Side-chain changes in an antibody Fv against FliW

The starting design is an antibody Fv that has no reliably predicted resting place on its target, the flagellar assembly factor FliW from Carboxydothermus hydrogenoformans. Every structure and outcome here is a computed view of the interface, with nothing measured at the bench.

Target: MFILRLFSPAFGEIEADESQIFSFPEGLPGFSHLKKFLLIRHRDNSPFFFLIAIDEPEIYFILIEPSRLLADYHVELSCEQQGLLHLSEETPVLSLNIVRIPPEAKEMIINLKAPVVFNLQEKIARQIILDADYPVRYPIPLSKVKEKADAGTK

Starting design: VH: QVQLQQSGPGLVKPSQTLSLTCAISGDSVSSREAAWNWIRQSPSRGLEWLGRTTYRFNWGNDYAESVKSRITINPDTSKNQFSLQLNSVTPEDTAVYYCARDLYETGTYYGAFDIWGQGTMVTVSS VL: DIQMTQSPSSLSASVGDRVTITCRTSQRIISYLHWYQQKPGKAPKLLIYAVSTLQSGVPSRFSGSGSGTDFTLTISSLQPEDFATYYCQQSDTFGQGTKVEIK

Here is the predicted structure of the unmutated complex.
Amino acid sequence: MFILRLFSPAFGEIEADESQIFSFPEGLPGFSHLKKFLLIRHRDNSPFFFLIAIDEPEIYFILIEPSRLLADYHVELSCEQQGLLHLSEETPVLSLNIVRIPPEAKEMIINLKAPVVFNLQEKIARQIILDADYPVRYPIPLSKVKEKADAGTK
Amino acid sequence: QVQLQQSGPGLVKPSQTLSLTCAISGDSVSSREAAWNWIRQSPSRGLEWLGRTTYRFNWGNDYAESVKSRITINPDTSKNQFSLQLNSVTPEDTAVYYCARDLYETGTYYGAFDIWGQGTMVTVSS
Amino acid sequence: DIQMTQSPSSLSASVGDRVTITCRTSQRIISYLHWYQQKPGKAPKLLIYAVSTLQSGVPSRFSGSGSGTDFTLTISSLQPEDFATYYCQQSDTFGQGTKVEIK
């Protein structure tokens, strides 16, 4: 078992399994130099994840798994996009969306146009701009997120 | 409100250095949420991105390949401004020069330019 | 190297007309596509970012759409202040512009 240790100003000292490390061959928009990220789920029942740059751990993104909040949201990749991610019909895939929570906001803002898609087998990931006409700024009230989380925990 | 105010000479002789300055108000040149660009426009080439400077952990620069050997962009935190130097200019460098800020929101970089300076016409002529 | 070609390069229209401008890229975009308006003697003004998102303060008569290699800026009812040149942009590349003139 390999344990990665790193320090992040936002998260302090982090211990992580090698299986949580993903290669981003093209980085992220505006961060093309950051090629490796650590993916951590916020909590066992949380829809939230953190994506932390290994080489610059002060840089991180908040991601959400949309399936629990947005029933009609579908990630459909072109053949070219599937090829870039080495996807086949049987490849385990995780699709997460970047969120922003402005400091004084009652809402979080989800980027539905460009999910981050993870090949869980080969440990590669990319942000993909979907062909479907989804918004990059999709607001969801934070009360609605809390309501869904409370219902899930019983 | 963020505003960009440009300054610098409008006439430069061939082979000399073009030097422009962009003063920032309402934001900081060292903001980790921003990137500071120079873009020029001429009738023959249209809009051309020249380069950007960003502050994350340290200062970093990106330059367009067409000018990479001749361009320098320098931030000045004490004056809250950033500059353009373009060496060895020719008449083909005649253009209106703009400074601009990237649109950057927490967790998202779009690559759009949301705030622009007023523009500076620079003529390269003997 | 993604090349961007706008159509038409110029058009004449009347107030109230529906105007459509296209931006075609040489290959599928890998970065967000944006639209700008520029009036003579002024800097470009961001209208739409990330294909279809209206910038703050931009009238709702402006809209953007498209995917892959084909993108469209639409002005649903042209106003006198909309006579300008329009540019698409992706990454560090701008289209050549489309001039909208009064008929």

Binder residues are marked heavy or light, and numbering runs sequentially along each chain, without an antibody scheme. Each variant is built on the running best and compared with it.

Heavy G60Y, in CDR-H2, probably leaves the Fv binding far more tightly in the prediction. Where glycine offers no side chain, tyrosine rests against target H33 and E56 and hydrogen-bonds to E56. This plausibly anchors the loop, although the uncertain starting pose prevents a direct comparison of contacts. The variant becomes the running best.

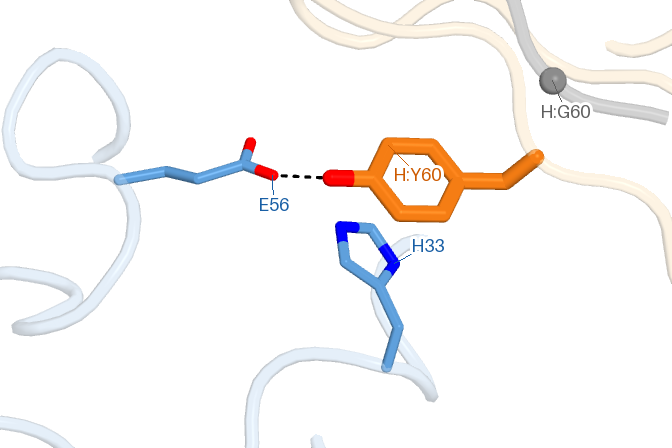
Heavy G60Y beside target H33 and E56, with the old residue gray, the new one orange and the target's residues blue. Dashes in these pictures mark polar contacts in a single prediction; a bond that most other predictions lack is treated as absent in the text.

Predicted affinity after heavy F57M turns out about the same. Phenylalanine at this CDR-H2 position lies against target E58 and I59, whereas methionine meets E56 and E58. One hydrophobic group seems as good as the other beside these acidic residues, and the running best stands.

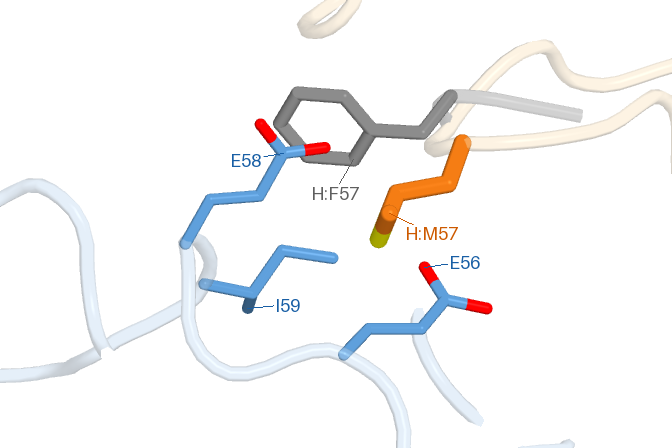
Heavy F57M with target E56, E58 and I59.

As modelled, heavy F57A makes the Fv bind much as before. The ring's contacts with target E58 and I59 go, while alanine sits against target E56 and hydrogen-bonds to it through the backbone. Heavy Y60 loses its own bond to that glutamate, so gains and losses may cancel. The ring appears dispensable, but alanine is not kept.

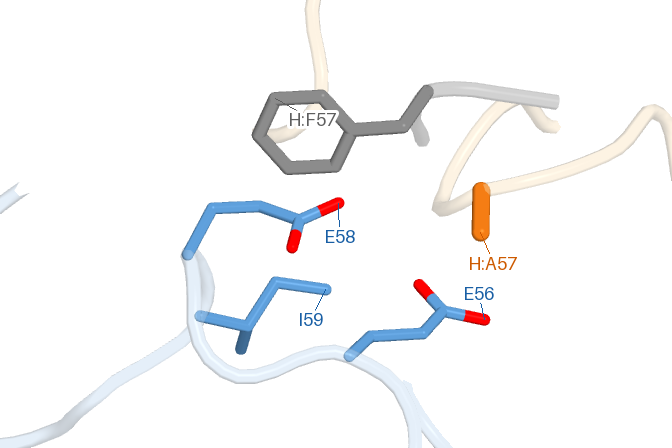
Heavy F57A with target E56, E58 and I59.

Consider light S31I, in CDR-L1, which tends to leave predicted binding alone. Serine and isoleucine both only graze target I129, so the added hydrophobic bulk apparently finds little to cover. Serine stays.

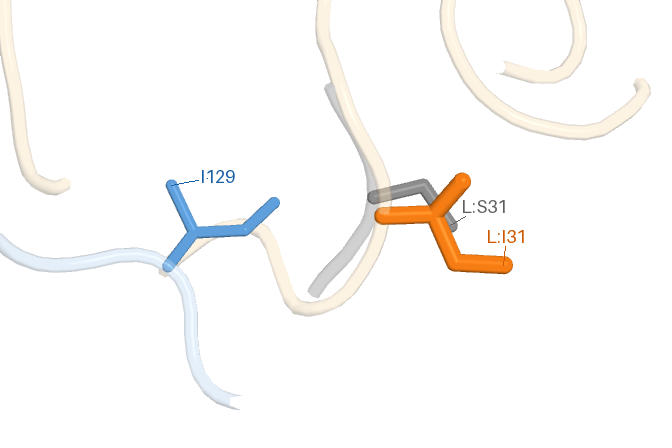
Light S31I near target I129.

Now take heavy F57S. Relative to the running best, computed affinity is raised. Serine gives up the ring's packing on target E58 and I59 and, like alanine, settles against target E56 with a backbone hydrogen bond. It also bonds to that glutamate through its hydroxyl, which probably sets it apart from the nonpolar side chains tried here. The change is carried forward.

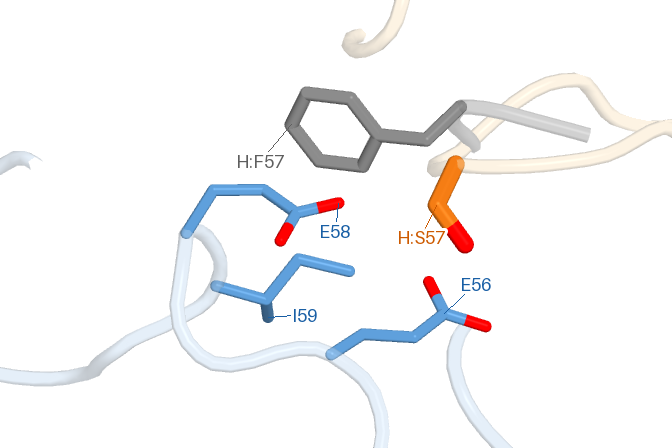
Heavy F57S with target E56, E58 and I59.

Heavy T108H, in CDR-H3, is predicted to leave binding essentially unchanged. Threonine brushes target I98, while histidine leans on target R100. The new contact brings no evident benefit, and the change is dropped.

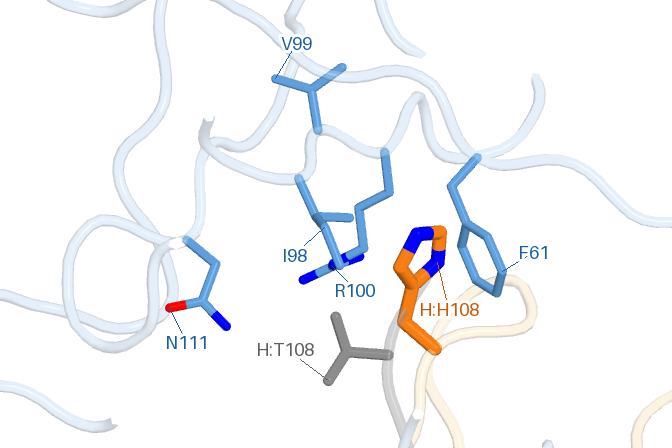
Heavy T108H among target F61, I98, V99, R100 and N111.

Heavy Y60Q is expected to leave the Fv binding less tightly. Both side chains lie against target H33, so the contacts alone say little about the loss. A flexible amide may simply cover the histidine less well than a flat ring does. Tyrosine is retained.

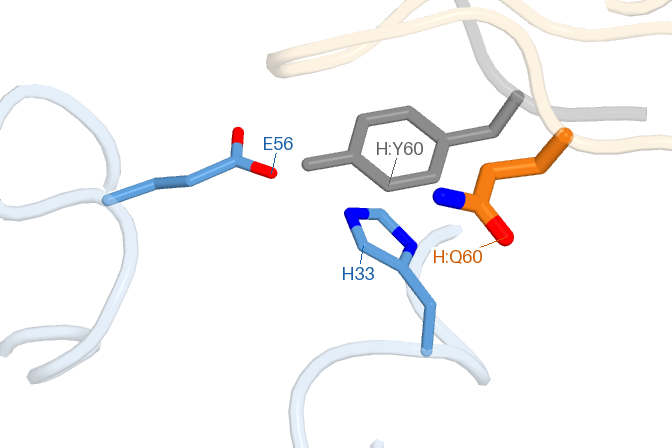
Heavy Y60Q beside target H33 and E56.

Modelled affinity after heavy T108S comes out slightly higher. Removing the methyl group exchanges a glancing contact with target I98 for an equally faint one with target R100, which does not really explain the small gain. This variant becomes the running best.

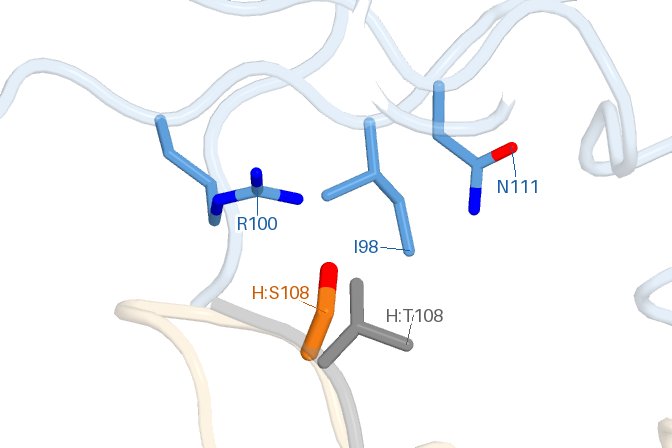
Heavy T108S with target I98, R100 and N111.

With heavy T54H, in CDR-H2, the Fv is computed to bind about as well as before. Threonine has no consistent contact with FliW, and histidine only just reaches target G30 and H33. Some contacts appear elsewhere, including a backbone hydrogen bond from heavy E105 to target R100, but the running best stays as it is.

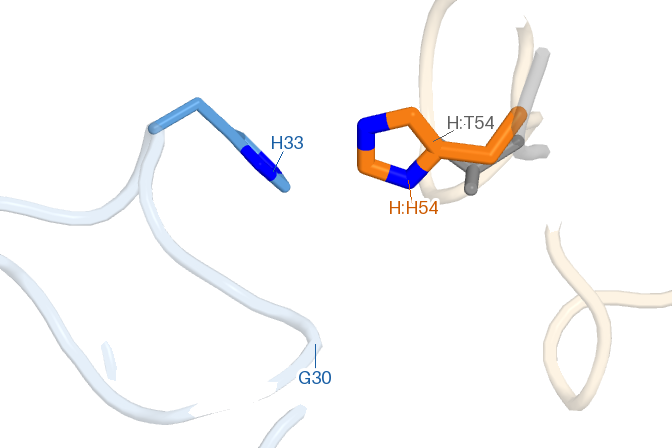
Heavy T54H near target G30 and H33.

Consider heavy Y60H together with light Y32R, which greatly worsens predicted binding. Heavy H60 keeps the contact with target H33 but loses the tyrosine's packing and hydrogen bond with target E56. Light Y32 bonds to target N111 and lies against A114 and I129, whereas arginine keeps only I129 and adds target P29. The whole pose shifts, and heavy Y110 leaves target V136. A charge may suit this largely nonpolar patch poorly, but the loss cannot be assigned to either change alone. Neither is kept.

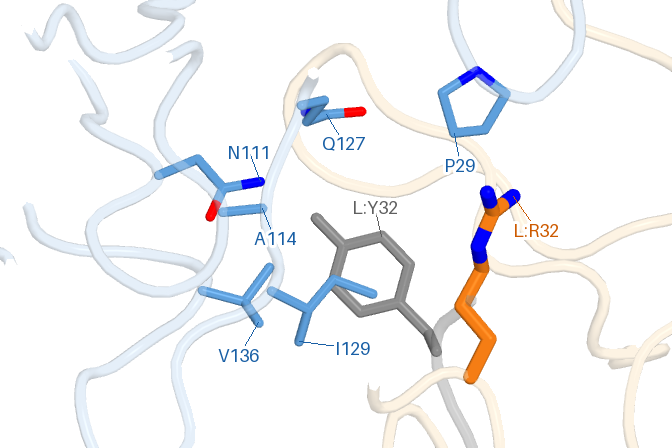
Light Y32R among target P29, N111, A114, Q127, I129 and V136.

Take heavy T54H with light Y49L. Against the running best, predicted affinity is neither clearly raised nor lowered. Histidine again skims target H33, which threonine does not steadily reach. In the light framework, leucine trades the tyrosine's marginal contact with target R137 for packing against target V136. Heavy R32 gains a salt bridge to target E56 while light R28 lets go of target S78 and Q81, possibly an even exchange. The pair is set aside.

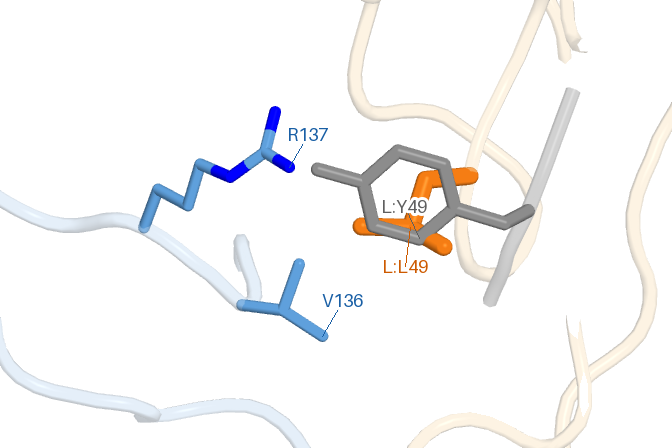
Light Y49L with target V136 and R137.

Heavy T54Y combined with light I30N is predicted to strengthen binding. The tyrosine reaches farther than threonine but only brushes target G30, S32 and H33. In CDR-L1, where isoleucine grazes target I129, asparagine hydrogen-bonds to the backbone of target Q127 and I129, while light R28 loses target S78 and Q81. An amide pairs well with exposed backbone, making those bonds an attractive explanation, but no variant separates the two changes. Both are carried forward.

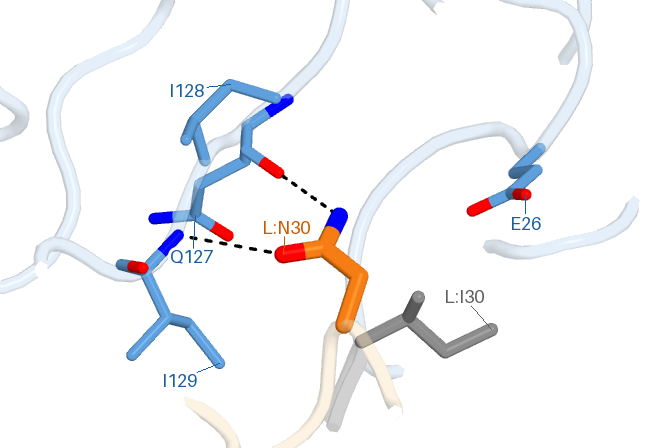
Light I30N with target E26, Q127, I128 and I129.

In the prediction, heavy Y60R probably leaves the Fv binding just as tightly. Arginine still lies against target H33 and replaces the tyrosine's hydrogen bond to target E56 with a salt bridge. Its long, flat-ended side chain seems able to do both jobs, although heavy S57 loses its backbone bond to the same glutamate. Tyrosine remains in the running best.

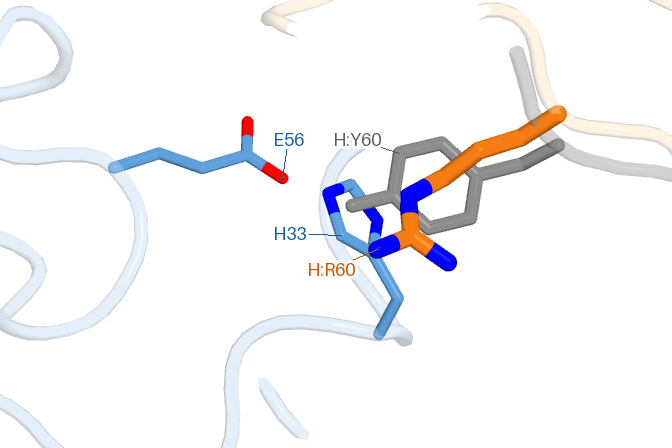
Heavy Y60R beside target H33 and E56.

Computed affinity after heavy R56G turns out far lower. This CDR-H2 arginine hydrogen-bonds to the backbone of target G30 and lies along F31 and H33, whereas glycine makes only faint contact with target H33 and E56. The hydrogen bond from heavy Y60 to target E56 and the salt bridge from heavy E105 to target R100 also disappear, and new contacts from heavy R32 and Y54 do not compensate. The arginine seems to help seat the wider interface, and it stays.

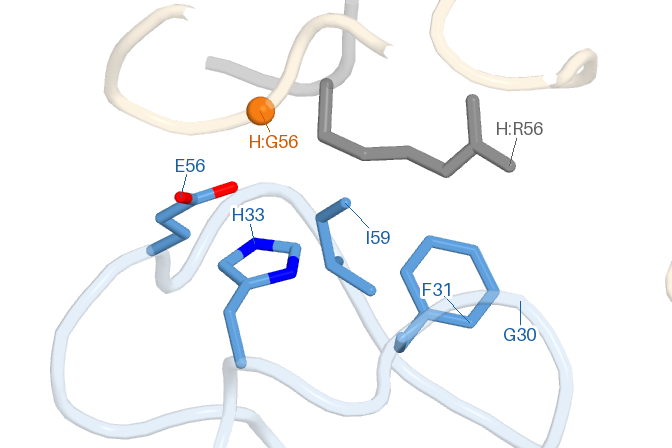
Heavy R56G with target G30, F31, H33, E56 and I59.

The best design overall carries heavy T54Y, F57S, G60Y and T108S with light I30N. It is predicted to bind far better than the start, and its interface is modelled with confidence.

Final design: VH: QVQLQQSGPGLVKPSQTLSLTCAISGDSVSSREAAWNWIRQSPSRGLEWLGRTYYRSNWYNDYAESVKSRITINPDTSKNQFSLQLNSVTPEDTAVYYCARDLYETGSYYGAFDIWGQGTMVTVSS VL: DIQMTQSPSSLSASVGDRVTITCRTSQRINSYLHWYQQKPGKAPKLLIYAVSTLQSGVPSRFSGSGSGTDFTLTISSLQPEDFATYYCQQSDTFGQGTKVEIK

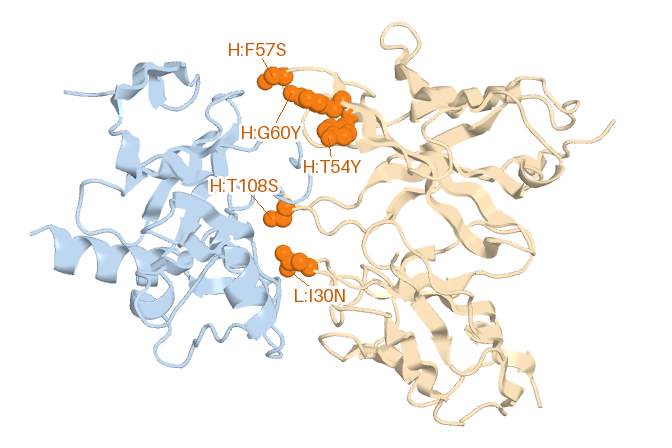
The whole final complex, with the target pale blue, the binder pale orange and the side chains that differ from the start as orange spheres.

Against FliW, the predictions favor a CDR-H2 that combines packing with well-placed polar groups. That means arginine at heavy 56 for the target's G30 to H33 loop, and serine at heavy 57 to hydrogen-bond with target E56 and E58. Heavy 60 does best with tyrosine or arginine, each able to cover target H33 while bonding to E56. In CDR-H3, serine is slightly preferred at heavy 108. Heavy E105 forms salt bridges with target R100 and R137, heavy Y109 covers target P29 to F31, and heavy Y110 meets target V136, although no variant tests these three.

On the light chain, the favored design has N30 bonding to the target backbone, supported only jointly with heavy Y54. Light Y32 bonds to target N111 amid A114, I129 and V136, and the untested light R28 pairs with target E80 and D131. The predictions argue against glycine at heavy 56 or 60, glutamine at heavy 60, and the combination of heavy H60 with light R32. They show no clear reward for hydrophobic bulk at heavy 57 or light 31.